The target is a PAS domain-containing protein from Rhodospirillales.

Target sequence: MSQKAAPSLELDDSRLQRLFAYWLEKRGDRPFPAKAAIDPVEFSYILGYVTLVDVEASPRRYRFRLDGSILVALSGADYTGRYLDELPGAEYVAFIKDTYDRVVDSGEPHRYRKNGLFDQQHFSEETIILPLGDNPPAVDMLMVAVIPGDLPHQEEGKVVL

Starting minibinder: MTEEEKKWQTFIEIIKMVGDLRGTSVDDFSPEQMEAFEELLRNALKMTLREVLDRLIEIINSN

The two are predicted to dock like this:
């Protein structure tokens, strides 16, 4: 074995791996891509699982600009135009806010696997949170991809590809 | 969902996402831009995703 394992968690879903590789390509030598560098046709394989989130400052708030059509079907609600802090499920909302805050504060991608409850039914997700912004180091948008699935455990970490 | 409905849903998602990424809204389109956008919508099902996005960007960049 010629390489040491990184301390970061790996992405399991191949579509998430592709999306992260795409984000890295568009980032180039910037801290994160500008919003206009993102071309939705180039990630059409995952488009319905992608949500765009505006990052407002002073106070920091997260506003869903686009909630993917598949995510709407799974959650039973369209959160377009809503703020994260207005959603039900305070414990899950706090978890999500913490992960978004980490990305905004660091300018670095974050991923997690989580099991949850919705309408008394268990679900699982693998999620990547990718920062975007026109004026680094300020992150002004998050590109969030959520893959529902049968994940056996919960974990968080940096994305390593 | 039919293949046509899936294709239409994908086009709508792309259009909305491009608008969000570029900070653009159809509410801000000139009459000329709106006419071109309406024509794009009428023809979208006959177009590839690349053609729709490229045409949309062209419309957005026009004045």
């Amino acid at each position: 074995m010629s390489q040491k394992a990184a301390p970061s968690l790996e992405l399991d879903d191949s579509r998430l791996q592709r999306l992260f590789a795409y984000w890295l390509e568009k980032r180039g030598d910037r801290p994160f891509p500008a919003k206009a560098a993102i071309d939705p046709v180039e990630f059409s394989y995952i488009l319905g699982y992608v949500t765009l989130v505006d990052v407002e400052a002073s106070p920091r708030r997260y506003r869903f600009r686009l909630d993917g059509s598949i995510l709407v079907a799974l959650s039973g609600a369209d959160y377009t135009g809503r703020y994260l802090d207005e959603l039900p499920g305070a414990e899950y909302v706090a978890f999500i806010k913490d992960t978004y805050d980490r990305v905004v504060d660091s300018g670095e991608p974050h991923r997690y696997r989580k099991n949850g409850l919705f309408d008394q039914q268990h679900f699982s997700e693998e999620t990547i949170i990718l920062p975007l912004g026109d004026n680094p180091p300020a992150v002004d948008m998050l590109m969030v991809a959520v893959i529902p699935g049968d994940l056996p455990h919960q974990e968080e970490g940096k994305v390593v590809l | 969902m039919t293949e046509e409905e899936k294709k239409w849903q994908t086009f709508i998602e792309i259009i909305k996402m491009v608008g969000d990424l570029r900070g653009t809204s159809v509410d801000d389109f000139s009459p000329e831009q709106m006419e071109a956008f309406e024509e794009l919508l009428r023809n979208a099902l006959k177009m590839t995703l690349r053609e729709v996005l490229d045409r949309l960007i062209e419309i957005i960049n026009s004045n």

All structures and binding outcomes here are computational predictions, not measured results.

## Trial 1: D20I

With D20I, in the binder's first helix, the model finds binding more likely. Asp20 forms a salt bridge with target Arg65. Isoleucine gives up that bridge, but still lies against Arg65 and also reaches target Leu52, Leu66 and Met141. Covering this largely nonpolar patch seems to be worth more than pairing the charges. The variant becomes the working design.

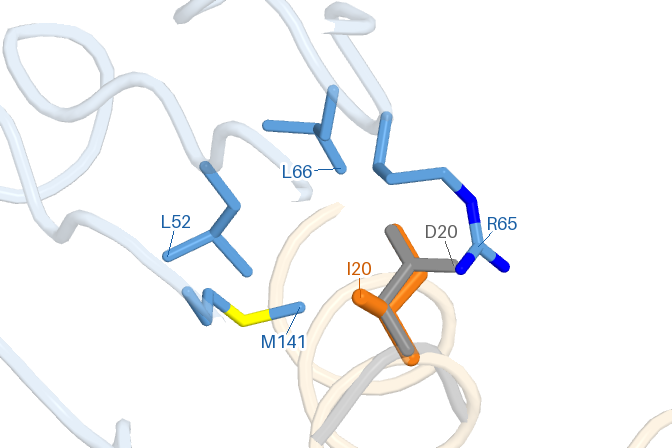
D20I, with the old side chain in gray, the new one in orange, and target Leu52, Arg65, Leu66 and Met141 in blue. The close-ups each come from a single predicted structure, whose polar contacts are dashed; the text follows the consensus of the predictions, so the two can differ.

## Trial 2: T10V

T10V leaves the predicted likelihood of binding about the same. Threonine and the similarly shaped valine both merely graze target Leu47 from the first helix, so exchanging a hydroxyl for a methyl probably buries little. Thr10 stays.

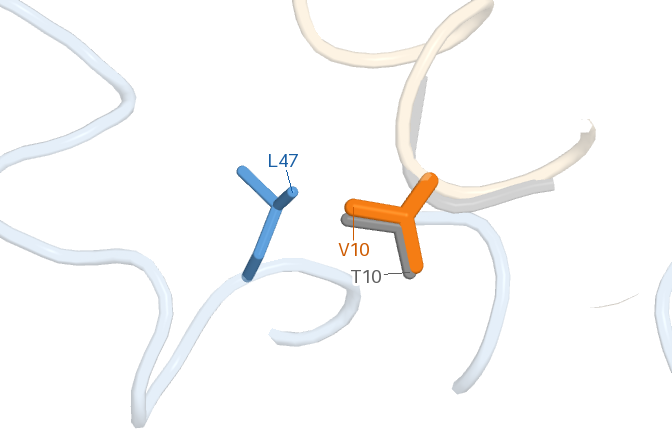
T10V beside target Leu47.

## Trial 3: I20R/L21V

The I20R/L21V variant is far less likely to bind, by the model, and cannot be placed reliably on the target. In the working design, Leu21 continues the nonpolar surface of Ile20, nestling among target Lys35, Ile38, Pro40 and Leu52. Valine may be too short there, and arginine may be repelled by target Arg65, but the trial does not separate these effects.

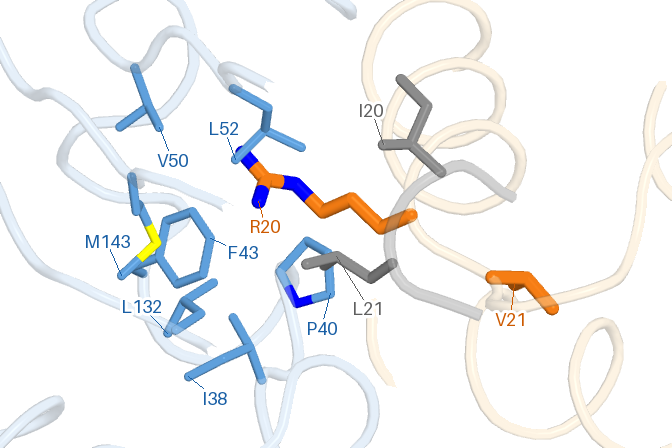
I20R/L21V overlaid on the working design's pose, with target residues including Ile38, Pro40 and Leu52.

## Trial 4: R50M

R50M, in the third helix, lowers the modelled likelihood of binding. Binder Arg50 rests on target Val41 and forms salt bridges with Asp39 and Glu42 on either side. Methionine is long but uncharged, and only brushes Val41 and Glu42, which suggests that length alone is not enough.

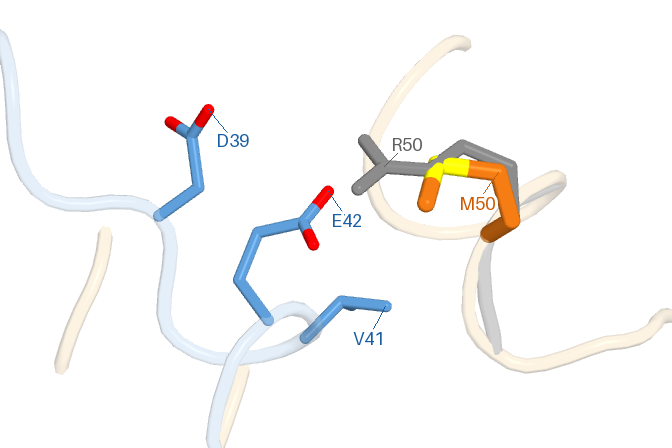
R50M with target Asp39, Val41 and Glu42.

## Trial 5: L21A

L21A makes binding far less likely in the model. Alanine loses leucine's packing against target Ile38, Pro40 and Leu52, making only faint contact with Lys35 and Ala36, and several contacts shift elsewhere. Since alanine suits a helix well, the likely cost is the hydrophobic space left unfilled.

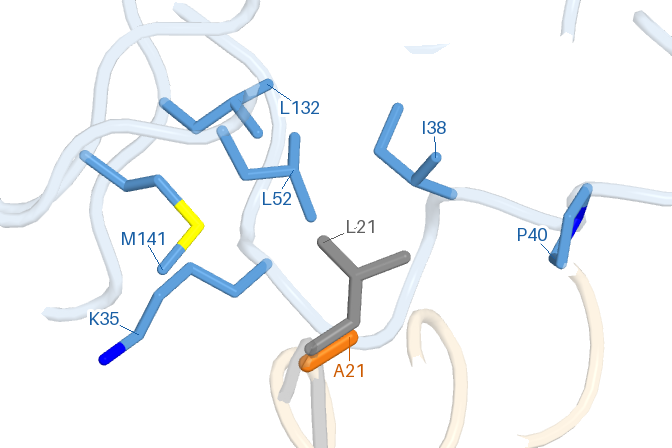
L21A among target Lys35, Ile38, Pro40 and Leu52.

## Trial 6: E13G/R50G

Combining E13G/R50G gives a design predicted to be much less likely to bind, with no dependable bound arrangement. Binder Glu13, in the first helix, normally lies on target Leu47 and hydrogen bonds to the Ser69 side chain and the Gly48 and Ser69 backbone. The glycines remove this side chain along with that of Arg50, and may also loosen their helices.

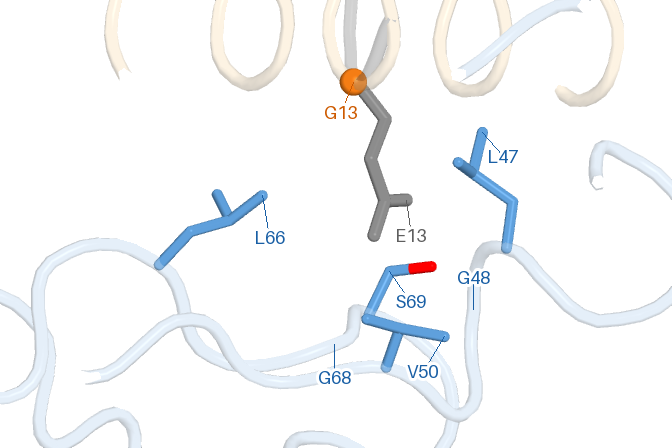
E13G with target Leu47, Gly48 and Ser69.

## Trial 7: L21K

With L21K, the binder is far less likely to bind, according to the model, which settles on no trustworthy placement. Lysine presumably fits poorly where leucine meets target Ile38, Pro40 and Leu52: burying a charge is costly, and the nearby target Lys35 is also positive.

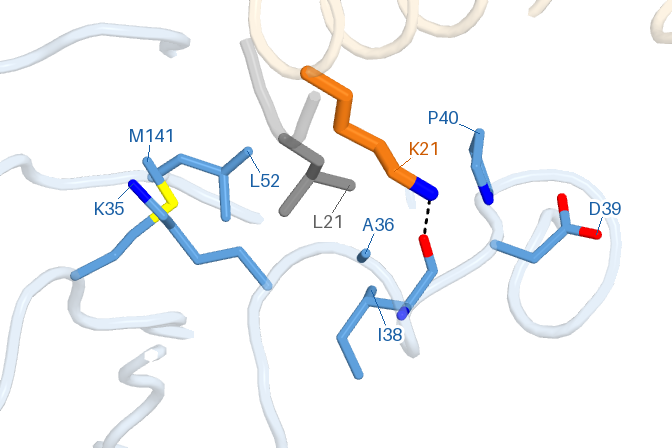
L21K amid target Lys35, Ile38, Pro40 and Leu52.

## Trial 8: L21K/R50Q

For L21K/R50Q, the computed likelihood of binding falls sharply, and the binder's position is again uncertain. Glutamine cannot form arginine's salt bridges with target Asp39 and Glu42, but L21K alone causes a large drop, so the share due to R50Q is unknown.

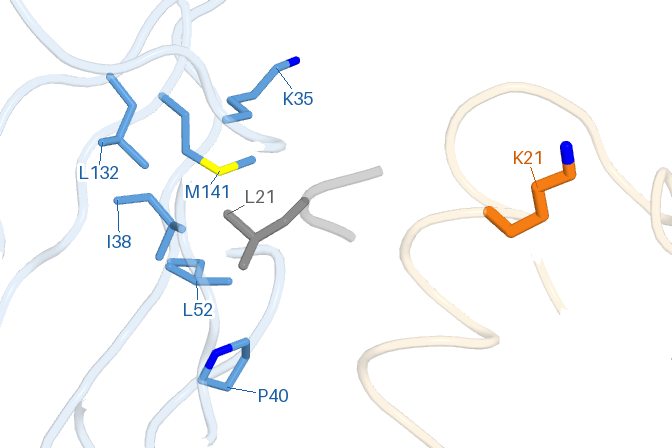
L21K superimposed on the working design's pose, with target Lys35, Ile38, Pro40 and Leu52.

## Trial 9: E13Y/R50N

The model rates E13Y/R50N far less likely to bind. Binder Tyr13 spreads over target Leu47, Gly48, Leu66, Gly68 and Ser69, trading glutamate's hydrogen bonds for a bond to the target's Val50 backbone. Binder Asn50 loses the salt bridges and scarcely reaches target Val41. Either substitution may contribute, and tyrosine's broader contact does not rescue the pair.

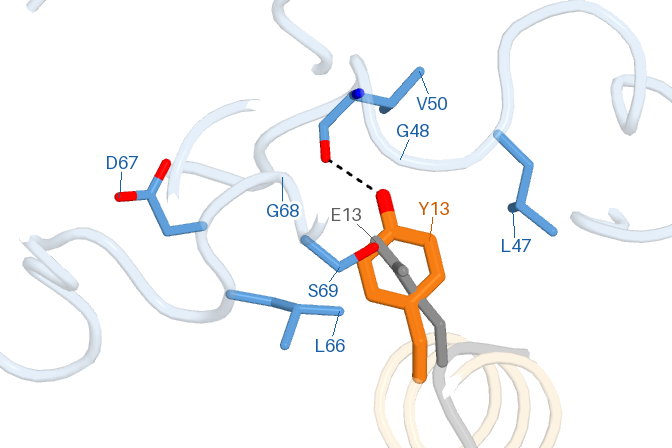
E13Y with target Leu47, Gly48, Val50, Leu66, Gly68 and Ser69.

## Trial 10: R50K

R50K leaves the design less likely to bind, by the model. Lysine keeps the positive charge, yet bridges to neither Asp39 nor Glu42 of the target and only skims Val41. Arginine's longer reach and broad guanidinium group probably let it span these carboxylates. The working design keeps Arg50.

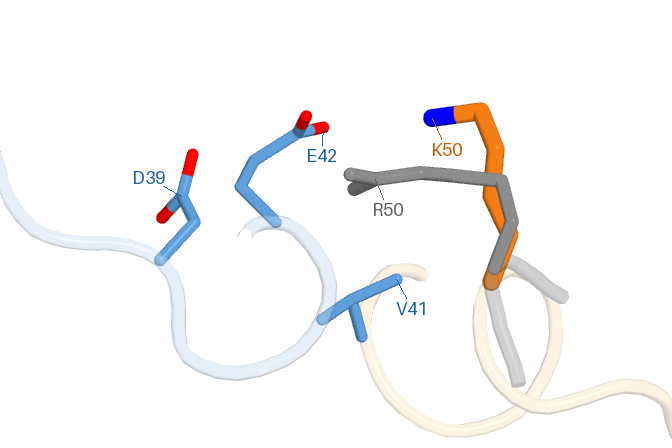
R50K near target Asp39, Val41 and Glu42.

## Trial 11: L53F

L53F, in the third helix, makes the design more likely to bind, by the model. Leucine contacts target Asp39 and Val41, while phenylalanine also covers the intervening Pro40. The larger ring plausibly fits this stretch more fully, although binder Ile14 loses contact with target Val41. L53F joins D20I in the working design.

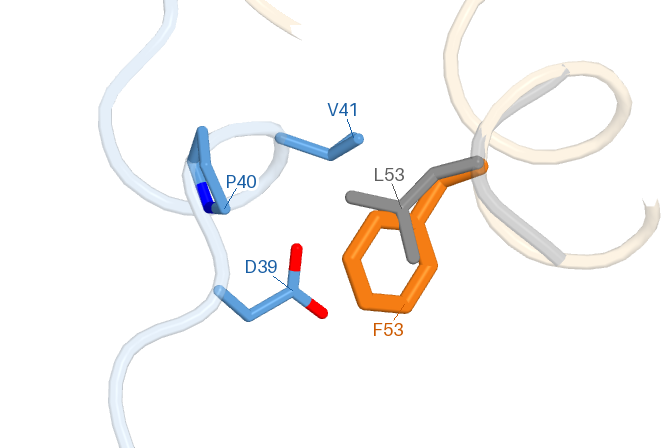
L53F against target Asp39, Pro40 and Val41.

## Trial 12: T10L/R50N

Under T10L/R50N, predicted binding becomes less likely. Binder Leu10 meets target Leu47 more fully than threonine does, but Asn50 forfeits arginine's salt bridges. Binder Leu49 and Phe53 also lose target Val41 and Pro40, respectively. The other results at position 50 point to R50N, though it is not tested alone.

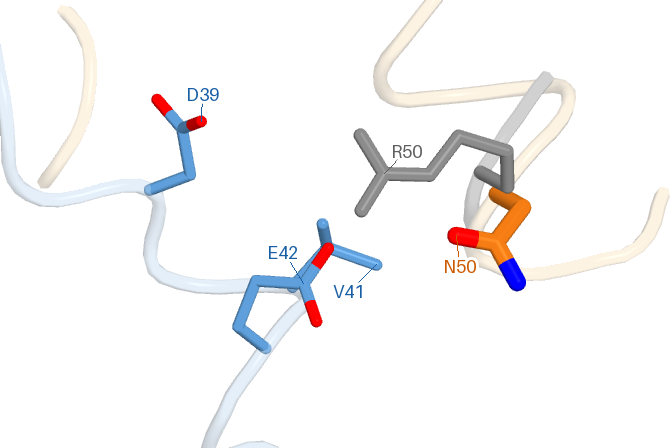
R50N with target Asp39, Val41 and Glu42.

## Trial 13: R50V

The R50V variant is less likely to bind in the model's estimate. Valine makes no salt bridge and hardly meets target Val41, and binder Leu49 and Phe53 lose the same contacts as in the previous trial. Binder Arg22 now pairs with target Asp39, apparently without making up the loss.

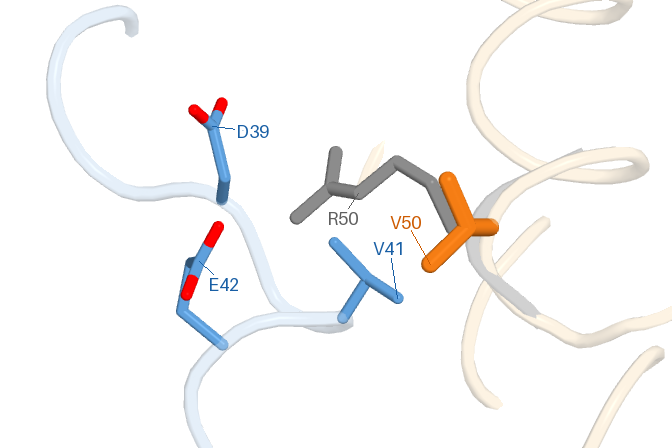
R50V beside target Asp39, Val41 and Glu42.

## Trial 14: E13D

With E13D, the model finds binding about as likely as before. The shorter aspartate retains contact with target Leu47 and the hydrogen bond to the Ser69 side chain. It loses the bond to the Ser69 backbone, which therefore seems dispensable. The substitution is not carried forward.

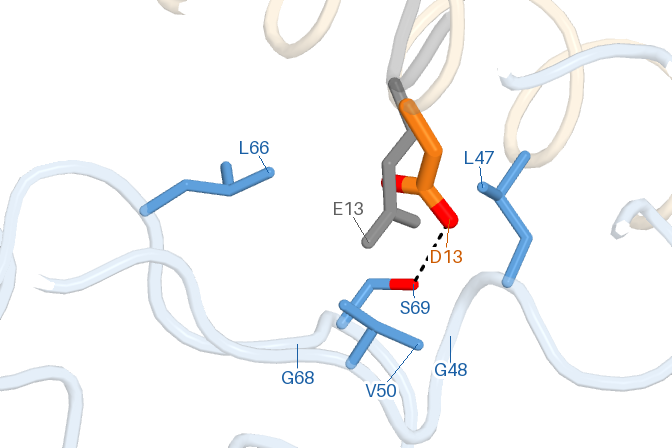
E13D with target Leu47, Gly48 and Ser69.

## Trial 15: R50P

R50P reduces the predicted likelihood of binding. Proline still sits against target Val41, but the salt bridges from this position vanish. As with valine, binder Arg22 takes up target Asp39 while binder Leu49 and Phe53 lose packing. Proline may strain the helix, but losing arginine's interactions is the likely explanation common to all its replacements.

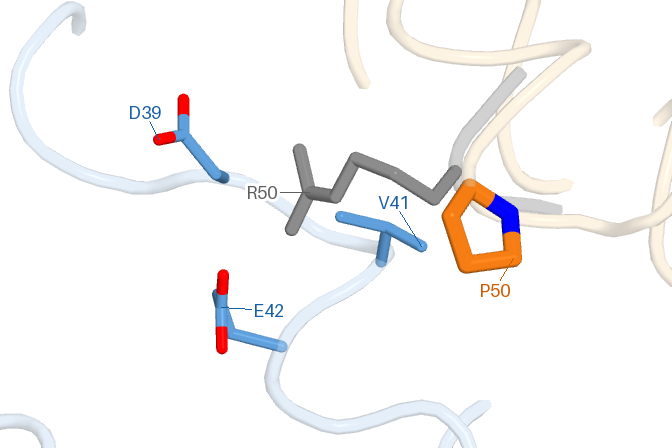
R50P near target Asp39, Val41 and Glu42.

## Trial 16: E13T/G19L

By the model, E13T/G19L is more likely to bind. Binder Thr13 stays against target Leu47 without glutamate's hydrogen bonds to Ser69, and binder Ile14 regains target Val41. Neither glycine nor leucine at position 19 makes lasting contact with the target, so the contacts offer little explanation. Leucine may steady the first helix, but neither substitution is tested alone. Both enter the working design.

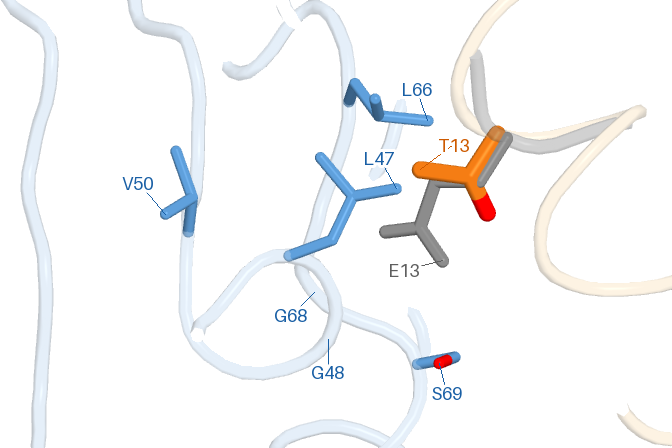
E13T with target Leu47, Gly48 and Ser69.

## The resulting design

The best design overall carries E13T/G19L/D20I/L53F. The model finds it far more likely to bind than the starting design and is confident of its interface.

Final sequence: MTEEEKKWQTFITIIKMVLILRGTSVDDFSPEQMEAFEELLRNALKMTLREVFDRLIEIINSN

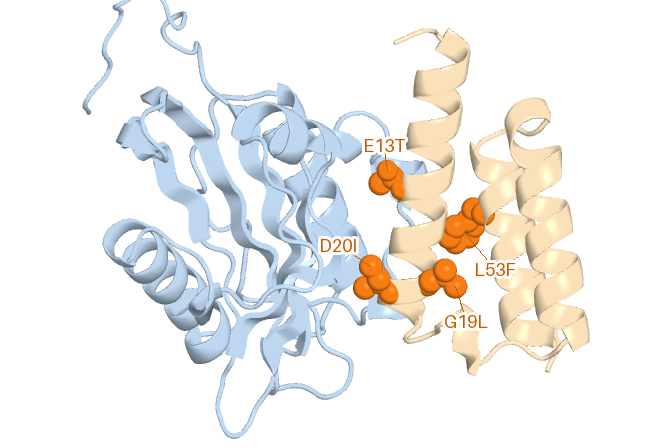
The final complex, with the target in pale blue, the binder in pale orange and the E13T/G19L/D20I/L53F side chains as orange spheres.

## What this target wants from a binder

The predictions favor a hydrophobic face on the binder's first helix. Position 21 prefers leucine against target Ile38, Pro40 and Leu52, and position 20 prefers isoleucine to aspartate beside target Leu52, Arg65 and Met141. Binder Met17, never varied, extends this face across target Phe43, Leu47, Val50 and Leu66.

On the third helix, they favor arginine at position 50, pairing with target Asp39 and Glu42, and phenylalanine at position 53, covering target Asp39 through Val41. Other binder positions are more permissive: 10 accepts threonine or valine, and 13 accepts glutamate, aspartate or, alongside Leu19, threonine.

The changes to avoid, by the model, are a very small or positively charged side chain at position 21 and the replacement of Arg50, even by lysine. Arginine at position 20 and glycine or tyrosine at position 13 are also suspect, although each appears only in a paired substitution.